Biochemist: The target is the SUF system NifU family Fe-S cluster assembly protein from Lactobacillales.
Target sequence: MGLSKLNQLYRYVIMEHNEHPQHFGLKETENSYLIEMHNPSCGDEITVELIFDQDKQYIEETRFTGQGCAISKASASMMTQVFQGIALEEAKRRADLFSQMVLGQEGDYSSLGDAAILEVVQTFPARINCATLAWKAVQNFDETSSDTHRREEIK
Starting binder, a minibinder of 89 residues: QDEERERRILFRMFDELWIEFMIAAAEAKEMDDEFREEFRSIEELLEQVEKEFRRLRIGEDFDVDEFRELLDRLEEAFQEFLERLEEEQ

Predicted starting complex, target first:
């Protein structure tokens, strides 16, 4: 049997996100906020762009760029789809949910779409920061700040 | 130019192999003890290759042939493991 059919599908999905990432590249519109995330342990760097609607209630689009391991890139790509068209507070909730999932907590991860596949990362604790790097940009996002471009490190 | 192209090829090969390994690890709980031990030995080799990959990414000098050799060893060991696992099914 080798790998199960389900795990073969998961491999395909992760590879597609790594090779052909969704929403790769920044637009830098007037409604954009840029958060540069750095993982000092391995040198991964990902910039997340949140593009809001005019009332700043909903994330119209999430984009990203940067360099990192396959997990960091695939995770960021999956995240951009998860945040499409949702409120910032819901995006923060989903970012927290994603962190719970990769730490091995049980829960309902259906709102995470393709990103739920990354539950497998829990067996590799050294890779948890890779998986969460982009999501932390949203989880920690300060909507009250006037600074549209920030740099942060994952802890 | 030729060195940069070769680096990109090696990066892609490593990324693909790492993804395949991570997915196989999700089934490690279901493996019997002999397969689990063999899988862990492949994991150790993967960690060695990843250490070299990090040096390459941060711009340290590296031996391209040595890195390719390590990557080939990892790929061969992992493919042989998957073939044996399939035969047990």
The complexes and the binding outcomes we discuss are all computed, not measured. The first step is E20→Q, in the binder's helix 1. E20 packs on the target's R11 and forms a salt bridge with it. What does losing the charge do?

Structural biologist: Computed binding stays about the same, so the starting design remains the parent. Q20 still packs on R11 but has no salt bridge. The binder's E16 picks one up with R11 instead, which may offset the loss.

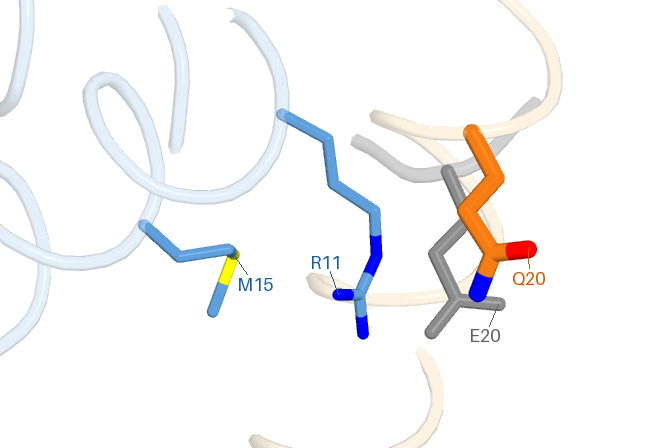
Close-up of E20→Q with target residues R11 and M15; the old side chain is gray, the new one orange and the target blue. The close-ups each come from a single predicted structure, whose polar contacts are dashed; the text goes by what most predictions agree on, which may be fewer bonds.

Biochemist: Next, three changes together: E16→I + F21→Y + E50→R. In the parent, E16 packs on the target's M15 with the like-charged E19 nearby, F21 packs on F124, and E50 in helix 2 forms a salt bridge with R127.

Structural biologist: Computed binding goes down by a large margin, and the parent stays. The model gives no reliable placement for the new side chains, so contacts can't explain the drop. E50→R does swap an acid for a base near the basic R127, a plausible contributor, but the three changes can't be separated.

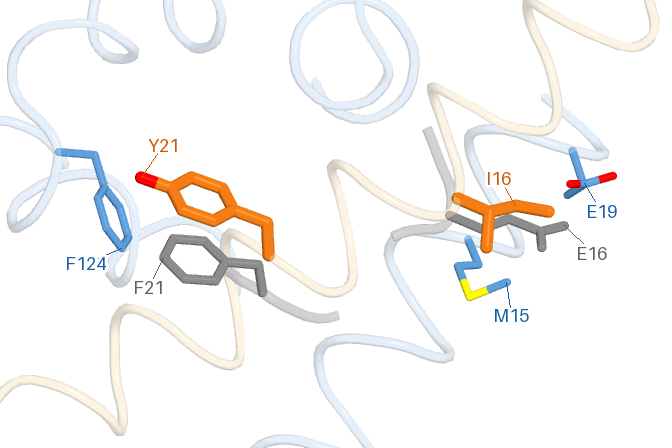
Close-up of E16→I and F21→Y with target residues M15, E19 and F124.

Biochemist: Back to position 20, with E20→M. This trades the charge for a flexible, apolar side chain beside R11.

Structural biologist: There is no real shift in predicted binding, and E20 is kept. M20 packs on R11 without the salt bridge, while the binder's L82 gains packing on the target's L3. As with Q20, the salt bridge seems to contribute little overall.

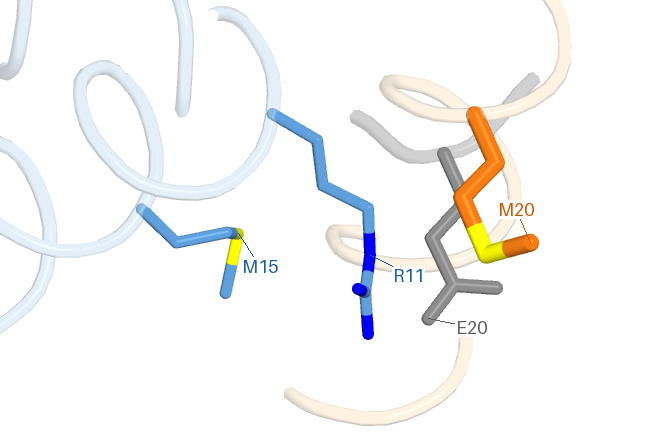
Close-up of E20→M with target residues R11 and M15.

Biochemist: Now E20→Q + A25→S + Q89→L. A25 is in helix 1 and packs on F124; Q89, at the binder's end, only grazes M1 and G2.

Structural biologist: The prediction is again level with the parent, which is unchanged. S25 keeps its packing on F124 and adds a hydrogen bond to T123, Q20 still packs on R11, and L89 has no lasting contact. The added hydrogen bond brings no visible gain, though the changes are only seen together.

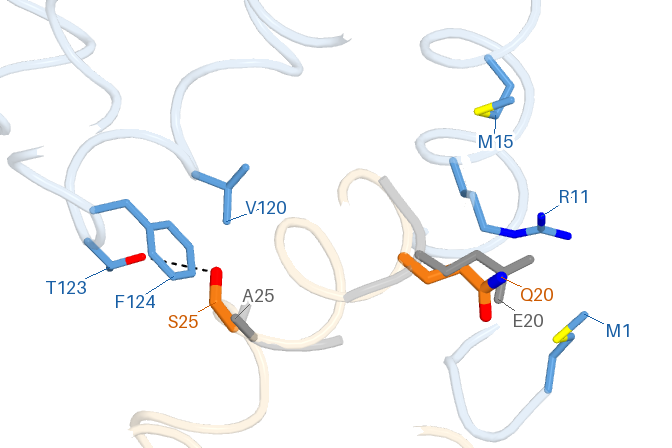
Close-up of E20→Q and A25→S with target residues M1, R11, M15, V120, T123 and F124.

Biochemist: The next step is I23→F. I23 is in helix 1 and packs on the target's N7, Y10 and R11. Does a larger aromatic ring fit there?

Structural biologist: Computed binding goes up, and I23→F is carried forward into a new parent. F23 keeps those three contacts and also packs on L3, I14 and V120. The likely reason is size: the ring covers more apolar surface. The binder's R57 also gains a hydrogen bond to the backbone of C42.

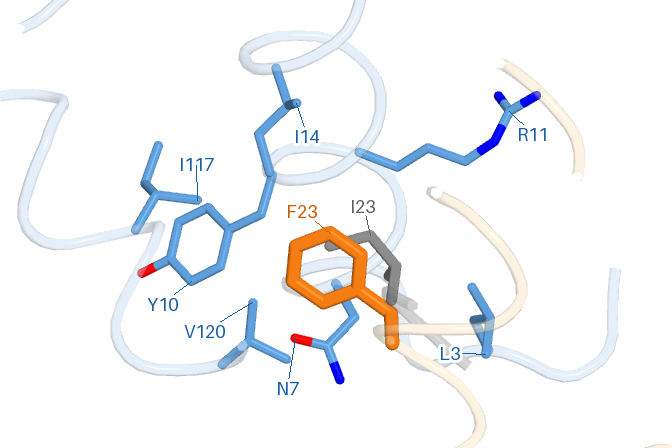
Close-up of I23→F with target residues L3, N7, Y10, R11, I14, I117 and V120.

Biochemist: Then position 23 changes again, in F23→T + A26→T + R54→M. A26 sits lightly against V120 and T123, and R54, in helix 2, packs on C42.

Structural biologist: Predicted binding is about equal to the parent's, so F23, A26 and R54 remain. T23 loses L3, I14 and V120 but hydrogen-bonds to N7. T26 packs on V120, and M54 packs on C42 and R127. These gains may balance the lost ring contacts, but the step can't show which change does what.

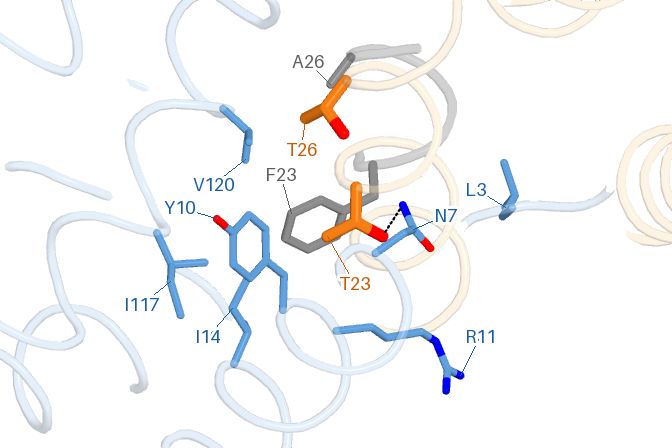
Close-up of F23→T and A26→T with target residues L3, N7, Y10, R11, I14, I117 and V120.

Biochemist: Another trio: R12→Y + E16→I + E50→M. R12 lies near the target's E19 with little contact, E16 packs on M15, and E50 has its salt bridge with R127.

Structural biologist: This set is predicted to impair binding, and none of it is kept. Y12 gains a hydrogen bond to E19 and I16 still packs on M15, but M50 only brushes R127. Losing that charge pairing could explain the drop, though the changes arrive together.

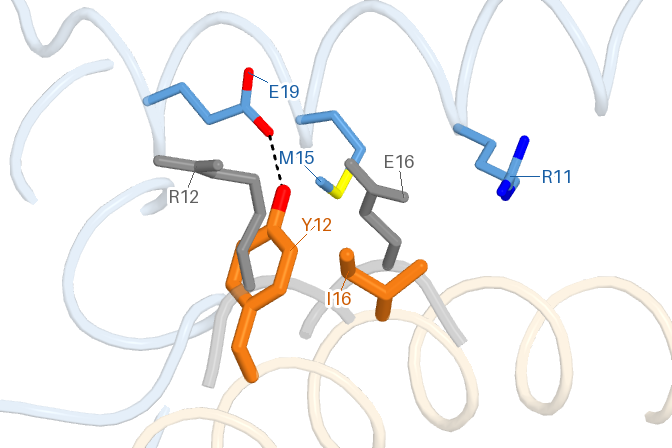
Close-up of E16→I and R12→Y with target residues R11, M15 and E19.

Biochemist: What about D15→E, the same charge on a longer side chain? D15 is in helix 1 and packs on A70.

Structural biologist: Computed binding barely moves, and D15 stays. E15 packs on C69 as well as A70 and hydrogen-bonds to the backbone of A70. The extra reach makes new contacts without a predicted benefit.

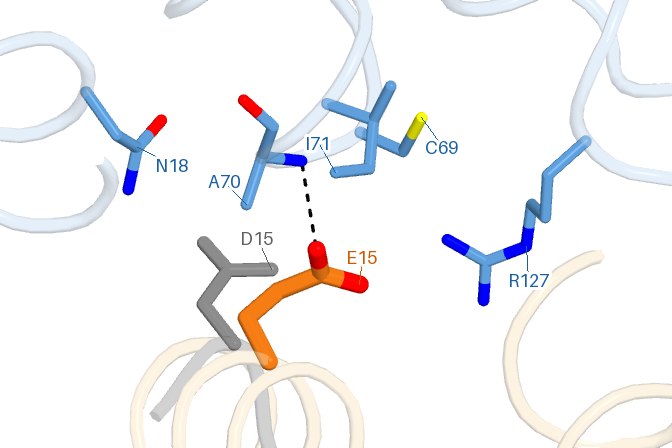
Close-up of D15→E with target residues N18, C69, A70, I71 and R127.

Biochemist: Next is M22→Y, in the middle of helix 1. M22 packs on I71, V120 and V121.

Structural biologist: Computed binding goes down, so M22 is retained. Y22 still packs on I71 and V120, loses V121, and gains F124 plus packing and a hydrogen bond with R127. On paper that looks like a fair trade, so the contacts don't explain the loss.

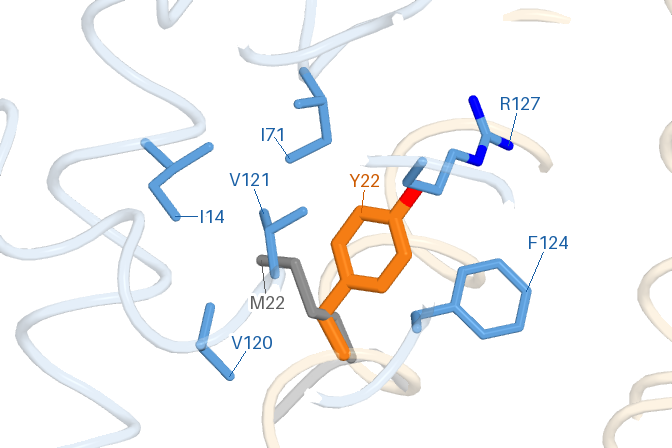
Close-up of M22→Y with target residues I14, I71, V120, V121, F124 and R127.

Biochemist: E50→V now tests position 50 by itself, replacing the acid that pairs with R127 by a small apolar side chain.

Structural biologist: It is predicted to impair binding, and E50 stays. V50 still packs on R127, but the salt bridge is gone. An uncharged side chain can't pair with R127's positive charge, which probably accounts for the decline.

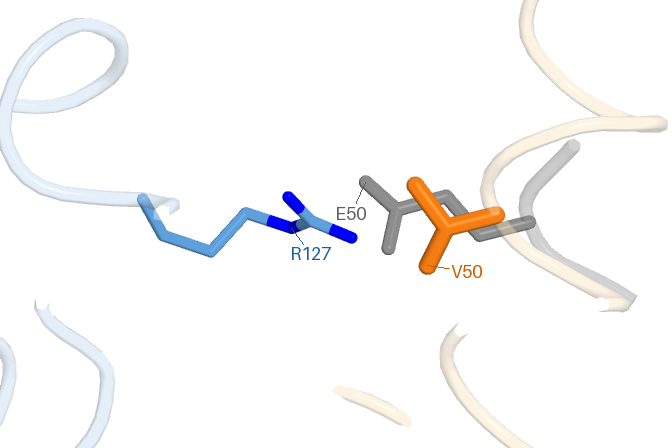
Close-up of E50→V with target residue R127.

Biochemist: And R54→I, in helix 2? R54 packs on C42, in a target loop.

Structural biologist: Computed binding is essentially unchanged, and R54 is kept. I54 has no lasting contact with the target, which suggests that the packing on C42 is worth little here.

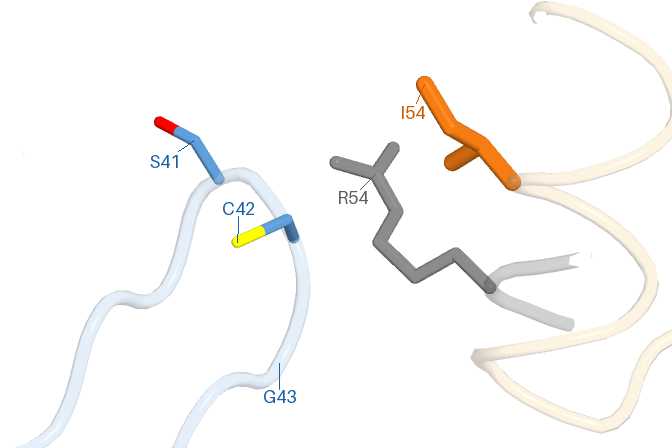
Close-up of R54→I with target residues S41, C42 and G43.

Biochemist: Position 20 once more: E20→G removes the side chain altogether.

Structural biologist: The outcome is still about level, and the parent keeps E20. G20 only grazes L3 and R11, and R57 loses its packing on G68, while L82 gains packing on L3. With Q, M and G all tolerated, this position appears undemanding.

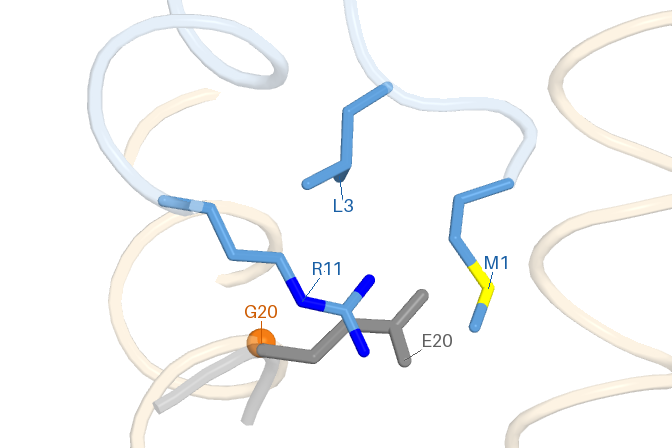
Close-up of E20→G with target residues M1, L3 and R11.

Biochemist: Now W18→E. W18 is in helix 1, a large aromatic packed on I71, F124 and R127. The change gives up that surface for an acid.

Structural biologist: Computed binding goes up by a large margin, and W18→E joins I23→F in the new parent. E18 forms a salt bridge with R127, and the binder's E47, in helix 2, gains one too. The likely reason is charge: acids suit this basic residue, apparently more than the ring's packing did.

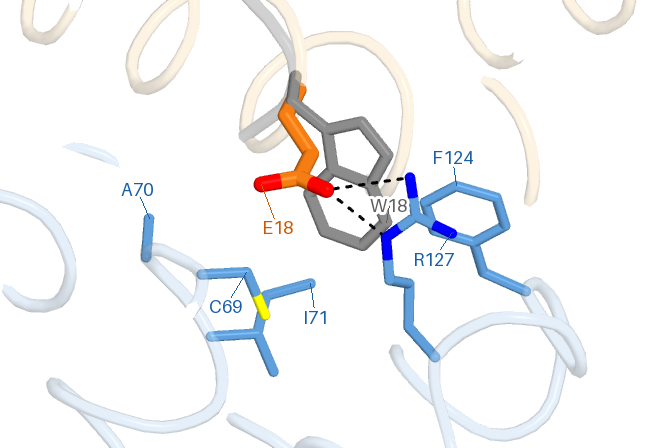
Close-up of W18→E with target residues C69, A70, I71, F124 and R127.

Biochemist: The next step reverses charge there: R12→K + E18→R + E47→R. R12 now packs on M15 and pairs with E19, while E18 and E47 both pair with R127.

Structural biologist: Predicted binding falls sharply, and the parent stands. K12 keeps the salt bridge with E19, but R18 sits against the like-charged R127 and R47 has no lasting contact. Repulsion in place of two salt bridges is the likely cause, though the shares of R18 and R47 can't be split.

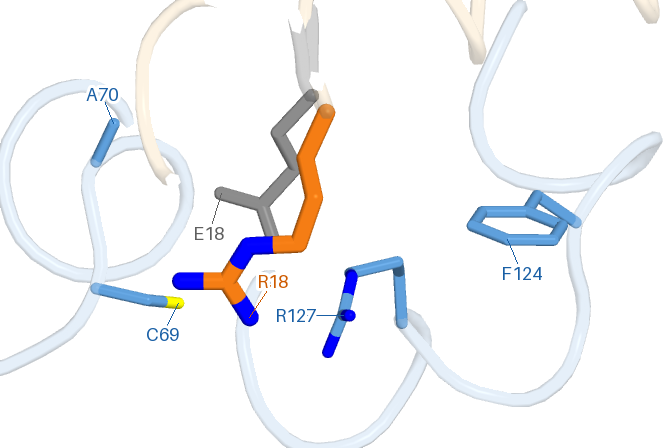
Close-up of E18→R with target residues C69, A70, F124 and R127.

Biochemist: Then R12→Y + E27→R + M31→F. R12 is as before, E27 only grazes L3 and N7, and M31, in a loop, doesn't touch the target.

Structural biologist: Computed binding goes up, and all three changes are carried forward. Y12 gives up the salt bridge with E19 but packs on both M15 and E19. R27 and F31 make no lasting contact, so Y12 is the only one with a visible role, yet the gain belongs to the set.

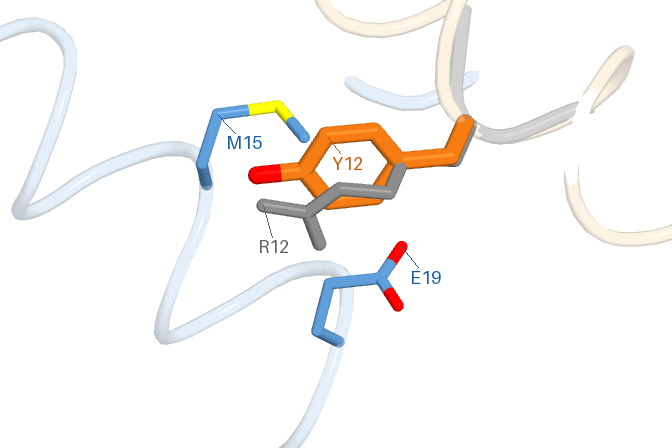
Close-up of R12→Y with target residues M15 and E19.

Biochemist: So which design is best overall?

Structural biologist: The one from that step, carrying R12→Y, W18→E, I23→F, E27→R and M31→F. Its computed binding is far better than the starting design's.
Final binder: QDEERERRILFYMFDELEIEFMFAAARAKEFDDEFREEFRSIEELLEQVEKEFRRLRIGEDFDVDEFRELLDRLEEAFQEFLERLEEEQ

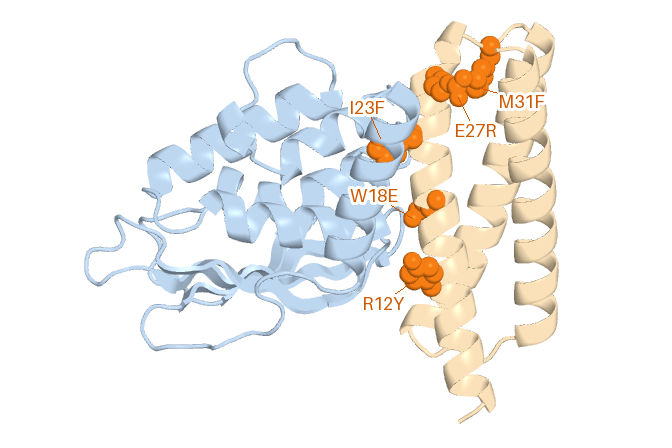
The whole final complex, with the target pale blue, the binder pale orange and the side chains that differ from the start as orange spheres.

Biochemist: What does this target want from a binder?

Structural biologist: The predictions favor acids facing the target's R127. E18 is the clearest case, E47 also pairs with it in the final model, and E50 mattered when tested alone, though only while W18 was present. Avoid basic side chains there.

Biochemist: And the rest of helix 1?

Structural biologist: Keep M22 against I71, V120 and V121, since Y does worse. At 23, F beats I beside N7, Y10 and I14, but T held level alongside two other changes, so an aromatic is favored rather than essential. Y12 is promising against M15 and E19, with doubt, because it appears in one set that improves and one that declines. E16→I appears only in sets that decline, so keeping E16 is the cautious choice. Positions 15, 20 and 54 tolerate the changes tried, which leaves them free for other design needs.